# Interface substitutions in a minibinder against a DUF4145 protein

The target was a bacterial DUF4145 domain-containing protein.

Target sequence: MTIDSFTKLYERAVDLQRLMSPFITGHLVVEFLLRKLIQIYDVSLTQHADDLKHARLISLNHNISTITDAQKDALVGINKIRNKFAHRITHEPTLADLKTLFIKCKDAFSDFTDGIEQGLSEIDGAASVDQLEEWEIHELFIQIAYDLHHVYHNRGGDIEEF

Starting binder sequence: GSAEKFELAEVLYIIASLFDAKFLKPKRAGKASDEDNERYRSFMAFLIAWIRHLLDEVAAADGETPAVQELRRETDELDEIVKRN

Predicted starting complex, target first:
């Protein structure tokens, strides 16, 4: 492998990581909120929720009605994209993958600050995933976190309990 | 480990800062109801409390490093902005 080939390989790895990082961090934020929603529903389930994997956190929350059908579908979609990053036999998600996800999220969440809609506009204007910025993914997770936290707070959740 | 907790605190600070900036637009346009402002304050308080919790855990493991001190300072500044809104 030449120095030029190594440099190109390194640059590709950095580019893939650029969008993966906000998905990983946002995934942790969603998991935290999904666990807190189970805890506020029934405190005796706290230890069980801590042991649940992400997909089961989503399904349990749907079963106890803390999230809607549309929100469940969107969160499942996010988890699938995160898993694509974790099992990188192929390229990172395509623009089409991200557009489908953002549409699901726009339908499922309030998008009060228009971050999801702005991200859809950026995706529509992009020629490749390389033209997207990580803050667009952060804004997606902001809207999700905002709505999930609203459910938590409305059910008597304490913002200082961790 | 403590490195992952600090990284999460940094990203939570980015998230909180982005949300604060984006909320300002509908507020200045008169489109934020009293309920919207209450949700904003509650969500921001939640994020700030979480950042502080993570920083406390990092400091317990690693001490009050310059990086921890700087992020605390930035988080305190954000808290002051939220309190004025």
């Amino acid at each position: 492998m030449t120095i030029d080939s190594f440099t190109k390989l390194y640059e590709r790895a950095v580019d893939l990581q650029r969008l993966m990082s906000p998905f990983i961090t946002g995934h942790l934020v969603v998991e935290f909120l999904l666990r807190k929603l189970i805890q506020i529903y029934d405190v005796s389930l706290t230890q069980h929720a801590d042991d649940l994997k992400h997909a089961r956190l989503i399904s349990l929350n749907h079963n106890i009605s803390t999230i809607t059908d549309a929100q469940k579908d969107a969160l499942v979609g996010i988890n699938k994209i995160r898993n694509k990053f974790a099992h990188r036999i192929t390229h990172e998600p395509t623009l089409a993958d991200l557009k489908t996800l953002f549409i699901k999220c726009k339908d499922a969440f309030s998008d009060f600050t228009d971050g999801i809609e702005q991200g859809l506009s950026e995706i529509d204007g992009a020629a490749s995933v390389d033209q997207l910025e990580e803050w667009e993914i952060h804004e997606l997770f902001i809207q999700i976190a905002y709505d999930l936290h609203h459910v938590y707070h409305n059910r008597g959740g304490d913002i200082e309990e961790f | 480990g403590s490195a992952e907790k600090f990284e999460l605190a940094e990203v939570l600070y980015i998230i909180a800062s982005l949300f604060d900036a984006k909320f300002l637009k509908p507020k200045r346009a008169g489109k934020a109801s009293d309920e919207d402002n209450e949700r904003y304050r509650s969500f921001m308080a939640f994020l700030i409390a979480w950042i502080r919790h993570l920083l406390d855990e990092v400091a317990a493991a690693d001490g009050e490093t310059p990086a921890v001190q700087e992020l605390r300072r930035e988080t305190d500044e954000l808290d002051e902005i939220v309190k004025r809104n």

All structures and outcomes described here came from computational prediction of the interface, and none was measured.

## Contacts around target E139 and D147

The first variant introduced K22E+R39E into the starting binder, which served as the template (the best design so far). Binder K22 lay against target T113, hydrogen-bonded to Q118 and formed a salt bridge with E139. Binder R39 rested on target Y146, hydrogen-bonded to H150 and paired with D147. The variant ranked far worse and was set aside. No reliable complex was obtained, but both substitutions put a negative charge where a positive one had faced a target carboxylate, making repulsion a likely cause. Their separate effects were not resolved.

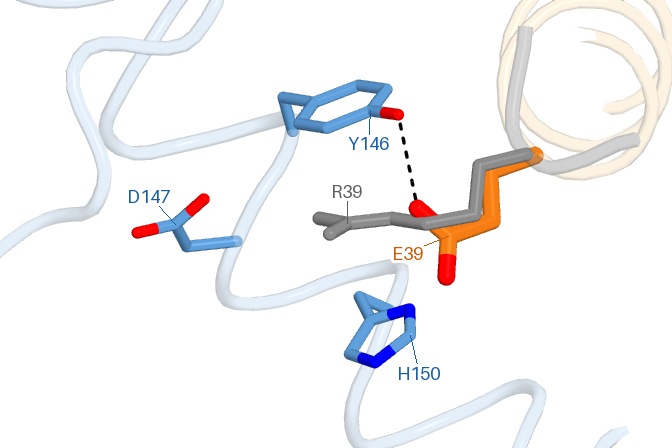
Binder R39E beside target Y146, D147 and H150, with the old side chain in gray, the new one in orange and target residues in blue. These views use one predicted model apiece and draw its polar contacts as dashes; a bond that most other predictions lack is treated as absent in the text.

L18M replaced a leucine in binder helix 1 that touched target I142. The ranking hardly moved, and the template kept its leucine. Methionine contacted target H138 and E139 instead, suggesting that the flexible side chain had traded one patch for another of similar value.

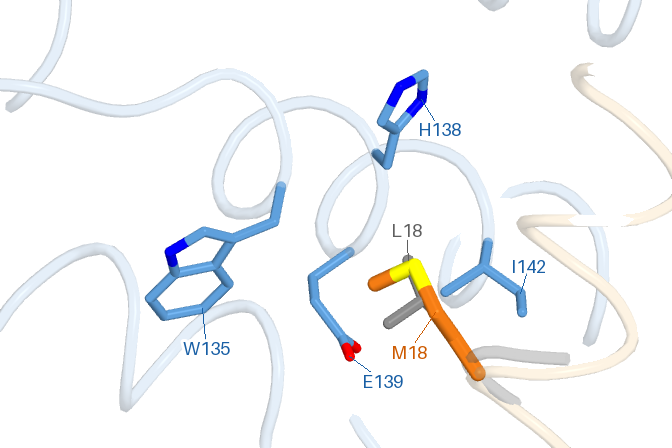
Binder L18M with target W135, H138, E139 and I142.

## Helix 2 and the surface around target H149

In binder helix 2, F43E changed a phenylalanine seated against target A145, Y146 and H149. This substitution was predicted to be very harmful and was not retained. The binder could no longer be placed with confidence. Glutamate probably sacrificed aromatic packing while bringing a charge that would be costly to shield from water.

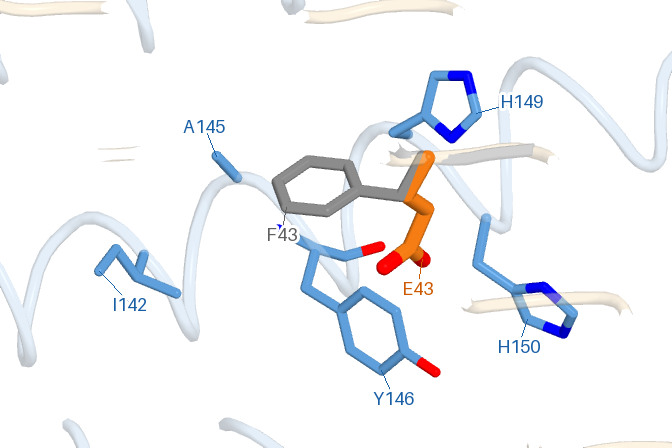
Binder F43E, laid onto the template's pose, with target I142, A145, Y146, H149 and H150.

One helical turn along, F46I altered a binder residue surrounded by target F32, L33, H149, I159 and F162. It ranked far below the template, which stayed in place. There was no dependable model of the new contacts, but the shorter, β-branched isoleucine may have been unable to span this largely hydrophobic pocket.

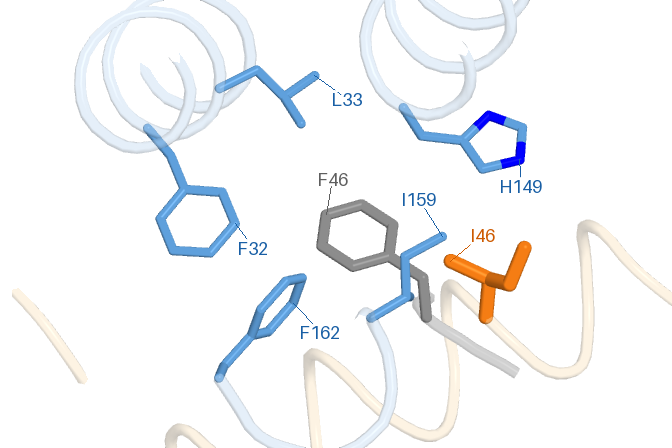
Binder F46I with target F32, L33, H149, I159 and F162.

R39S+F46L combined a change at the same pocket with replacement of the arginine that engaged target Y146, D147 and H150. The pair was predicted to be strongly harmful and was dropped. Its binding geometry remained uncertain. Serine could not supply the salt bridge and leucine lacked the broad face of a ring, so either loss might have been responsible.

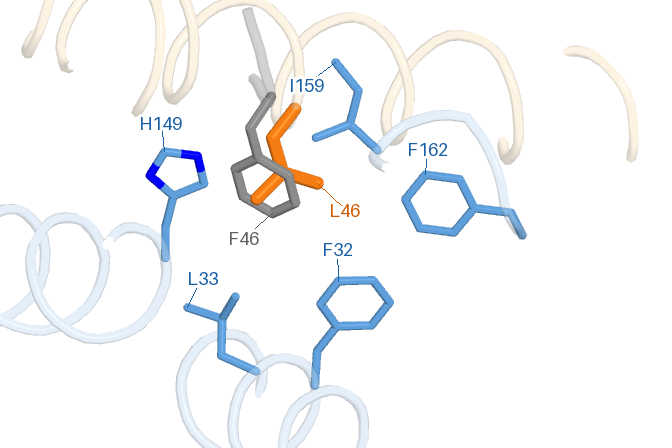
Binder F46L with target F32, L33, H149, I159 and F162.

F19Y+F46G changed a phenylalanine on each helix: binder F19 touched target T113, I142 and Y146, while binder F46 occupied the pocket beside target F32. This variant ranked much worse, leaving the template unchanged, and gave no trustworthy pose. Glycine would be expected to leave the pocket empty and weaken the helix, although the tyrosine could also have contributed.

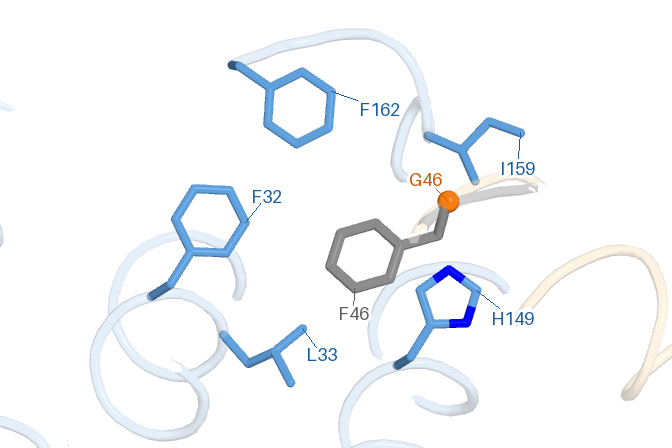
Binder F46G, laid onto the template's pose, with target F32, L33, H149, I159 and F162.

## Contacts near target H138, F112 and Y146

I14M modified a helix 1 residue of the binder that only grazed target H138. The change was predicted to be harmless, but offered no gain and was not adopted. Methionine lay more fully against H138, a contact that was perhaps too peripheral to matter.

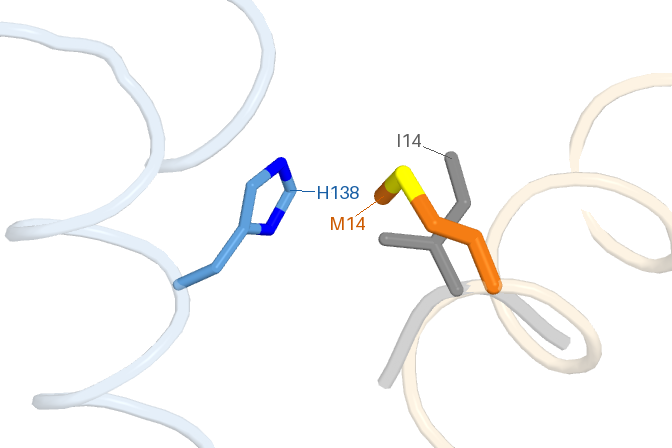
Binder I14M beside target H138.

F19Y alone added a hydroxyl to the binder ring that met target T113, I142 and Y146. The result ranked far worse than the template and was discarded. Tyrosine still reached I142 and Y146 but lost T113, so the site may have lacked room or a hydrogen-bonding partner for the hydroxyl. The earlier F19Y+F46G result therefore could not be assigned to glycine alone.

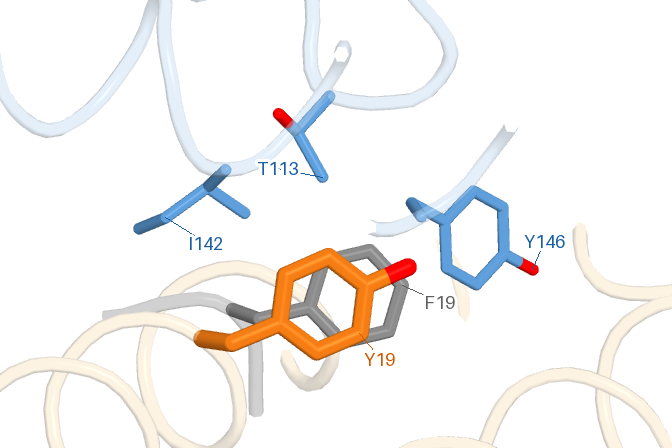
Binder F19Y with target T113, I142 and Y146.

In D36G+F46M, the binder exchanged an aspartate resting on target F112 and the ring held among target F32, L33, H149, I159 and F162. The combination ranked worse and was not kept. Glycine only brushed target Y146, while methionine retained H149 and I159 without the rest of the pocket. Incomplete filling was a plausible cause, as were the lost F112 contact and glycine's low helix propensity.

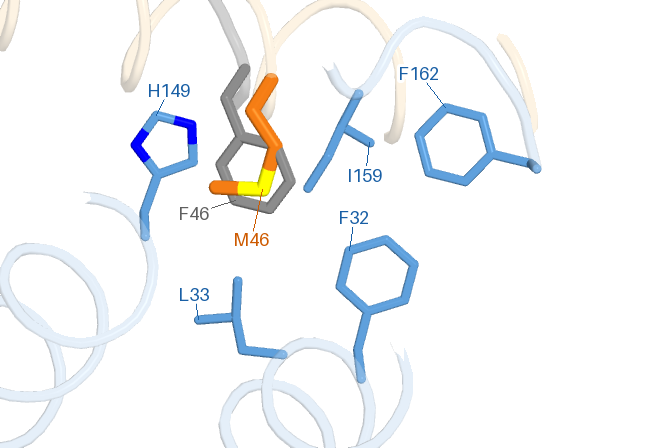
Binder F46M with target F32, L33, H149, I159 and F162.

F19M+R39P replaced two binder residues that shared target Y146, the first also touching T113 and I142, the second D147 and H150. It was predicted to be highly harmful, and the template stood. No convincing arrangement of the chains emerged. Proline removed the salt-bridging group and probably distorted helix 2, but its effect could not be separated from the loss of the ring.

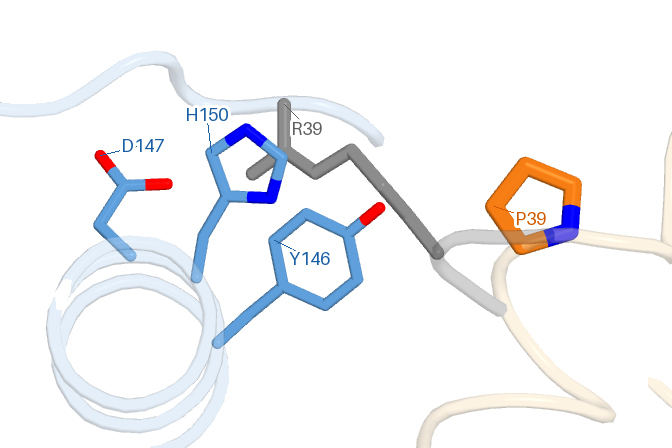
Binder R39P with target Y146, D147 and H150.

L8I+F19L involved binder L8, which had no consistent target partner, and again the ring against target T113, I142 and Y146. The variant ranked worse and was left behind. Isoleucine skimmed target L28, and leucine contacted target F112 and I142 but neither T113 nor Y146. Binder D36 also lost its contact with F112. Altered packing around the smaller leucine seemed the likelier explanation, though neither substitution was tested alone.

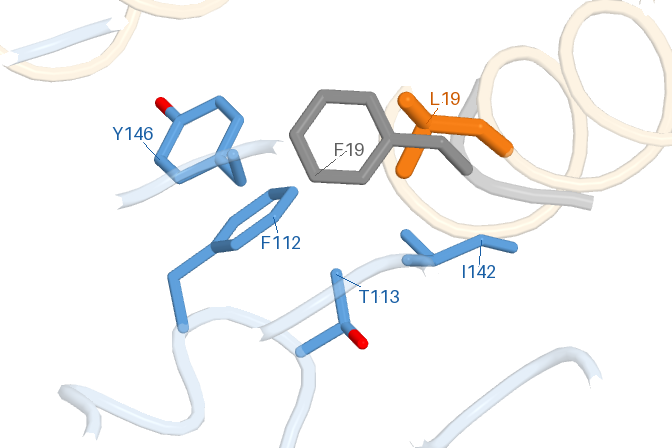
Binder F19L with target F112, T113, I142 and Y146.

## Helix 1 along target T25 and W135

V11F enlarged a binder side chain that sat against target T25. It was predicted to be helpful, and this variant became the template. Phenylalanine reached both T25 and I142, and the binder shifted on the target. Binder E7 gained contacts with target S21 and I24, and binder E10 hydrogen-bonded to S21, whereas binder F19 lost T113, I142 and Y146. The ring probably filled space between two target helices that valine could not bridge.

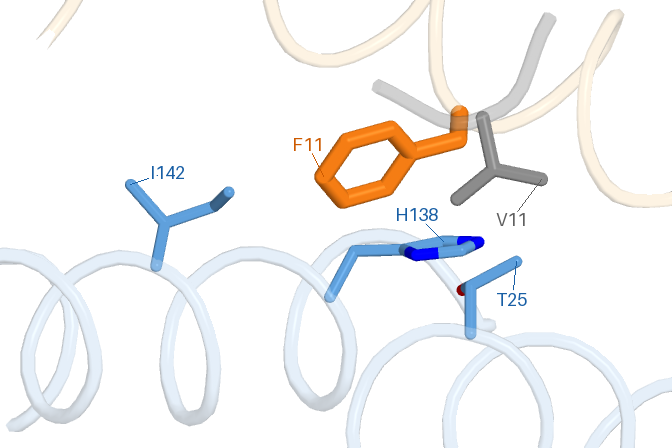
Binder V11F with target T25, H138 and I142.

On the V11F template, L18R replaced a leucine that now lay against target W135, E139 and I142. This variant ranked better, and arginine was carried forward. It stayed against W135 and E139 and added a salt bridge to the latter. The pose moved again: binder F11 gained target P22, G26 and V29, while the recent contacts of binder E7 and E10 disappeared. Arginine plausibly suited the site by combining a long aliphatic stem with a complementary charge. Uncharged methionine had brought no gain here, albeit on the earlier template.

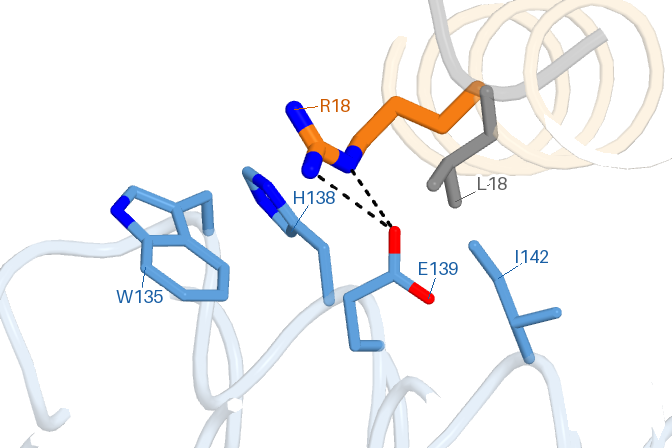
Binder L18R with target W135, H138, E139 and I142.

## The target loop at F112 and T113

D20N+P26I changed two residues of binder helix 1, neither in sustained contact with the target. Together they were predicted to be helpful, and both entered the template. Asparagine still had no regular partner, but isoleucine settled against target F112 and T113. The added hydrophobic packing, and perhaps a more regular helix without proline, could explain the gain, although a contribution from D20N was not excluded.

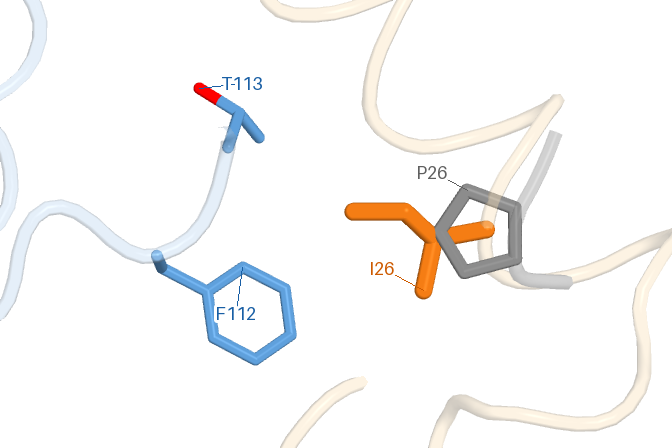
Binder P26I with target F112 and T113.

I26F then placed a ring at the binder position touching target F112 and T113. It ranked about level with the template, so isoleucine remained. Phenylalanine kept only the F112 contact, and its larger surface may simply have offset the loss of T113. Elsewhere, binder R39 gained a hydrogen bond to the backbone of target Y146.

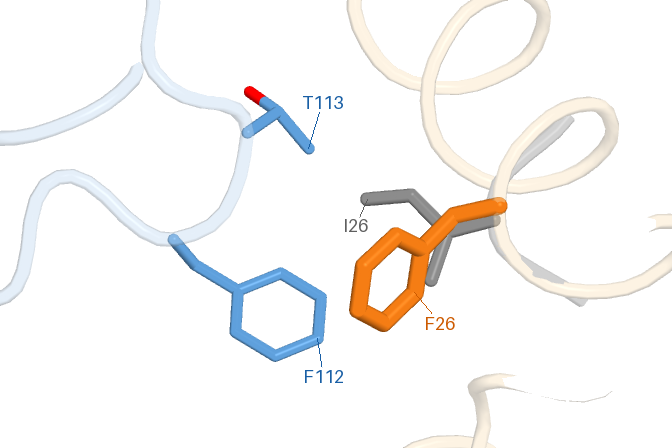
Binder I26F with target F112 and T113.

## Along the target helix from H138 to H153

S42K replaced a serine in binder helix 2 that touched and hydrogen-bonded to target H153. The substitution was predicted to be neutral and was not taken forward. Lysine lay against H153 without the hydrogen bond, suggesting that this bond was dispensable or that the longer chain compensated for it.

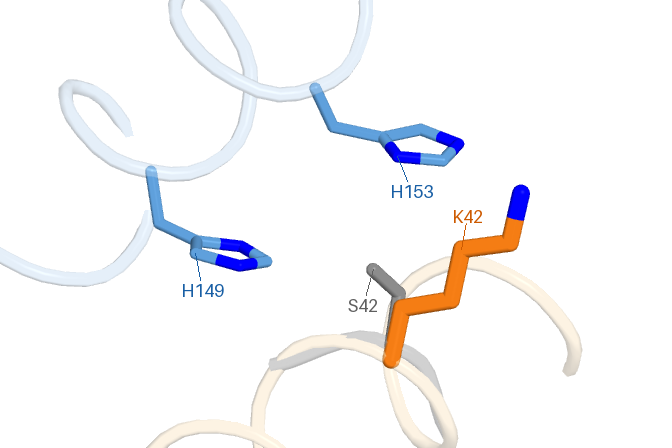
Binder S42K with target H149 and H153.

I15L moved the branch point of a binder side chain in contact with target H138 and I142. With the ranking essentially unchanged, the template retained isoleucine. Leucine preserved both contacts and added target F141, so the site appeared to accept either shape without rewarding the extra contact.

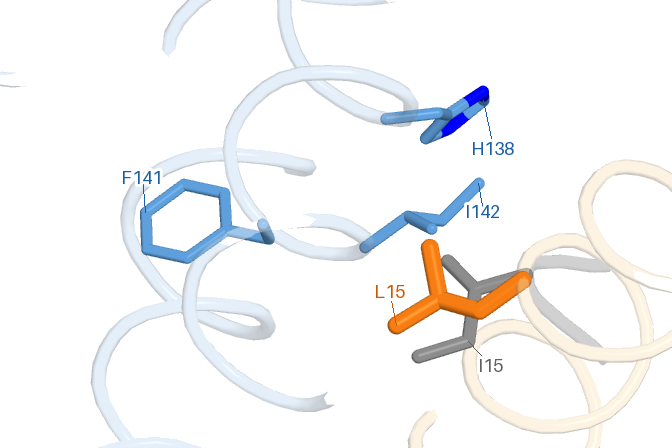
Binder I15L with target H138, F141 and I142.

Y40W enlarged a binder ring that made only glancing contact with target Y146. Tryptophan was predicted to be harmless but no better, and tyrosine stayed. The contact remained marginal, probably because the added bulk lay outside the interface.

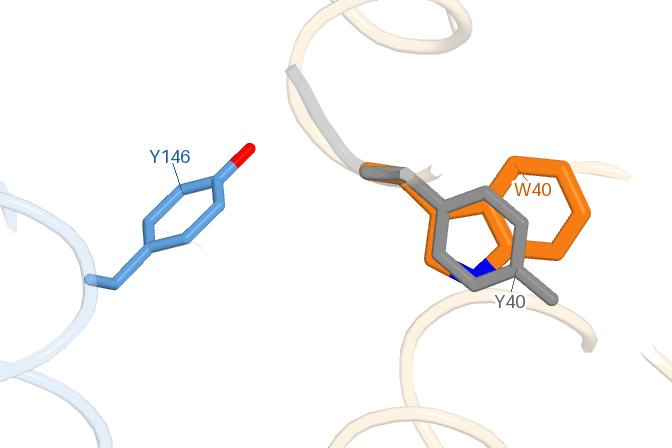
Binder Y40W beside target Y146.

## The interface as a whole

The best design carried V11F+L18R+D20N+P26I and ranked far better than the starting binder.

Final binder sequence: GSAEKFELAEFLYIIASRFNAKFLKIKRAGKASDEDNERYRSFMAFLIAWIRHLLDEVAAADGETPAVQELRRETDELDEIVKRN

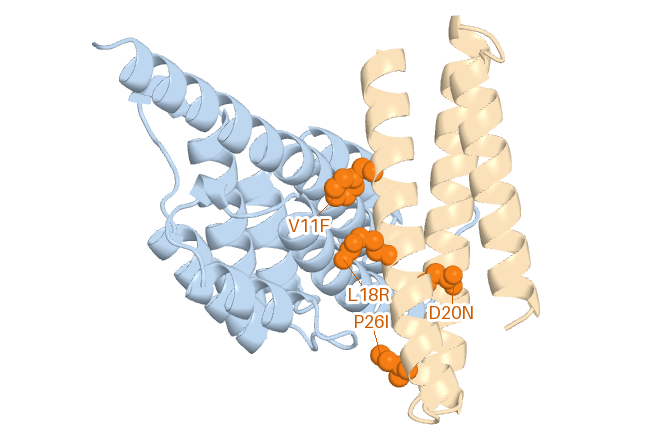
The final complex, with the target in pale blue, the binder in pale orange and side chains that differ from the start as orange spheres.

The predictions favored an aromatic core spread over two binder helices. In the confidently modelled final complex, binder F11 bridged target P22, T25, G26 and V29 to H138 and F141, and binder F19 again met target T113, I142 and Y146. Binder F43 covered target A145, Y146 and H149, while binder F46 filled the pocket lined by target F32, L33, I159 and F162. Binder A49, W50 and H53 also contacted F162 but were never varied.

Around this core, the favored designs placed long, positive side chains opposite target acids, with binder R18 and K22 facing E139 and binder R39 facing D147. A hydrophobic residue at binder position 26, either isoleucine or phenylalanine, suited the target's F112 loop. Binder positions 14, 15, 40 and 42 tolerated the substitutions tried without predicted benefit.

The predictions argued most directly against tyrosine at binder position 19, glutamate at 43 and isoleucine at 46. Paired substitutions also cautioned against reversing the charge of binder K22 or replacing R39. Every variant that gave up binder F19, F43 or F46 ranked worse, so the predictions favored keeping phenylalanine at all three.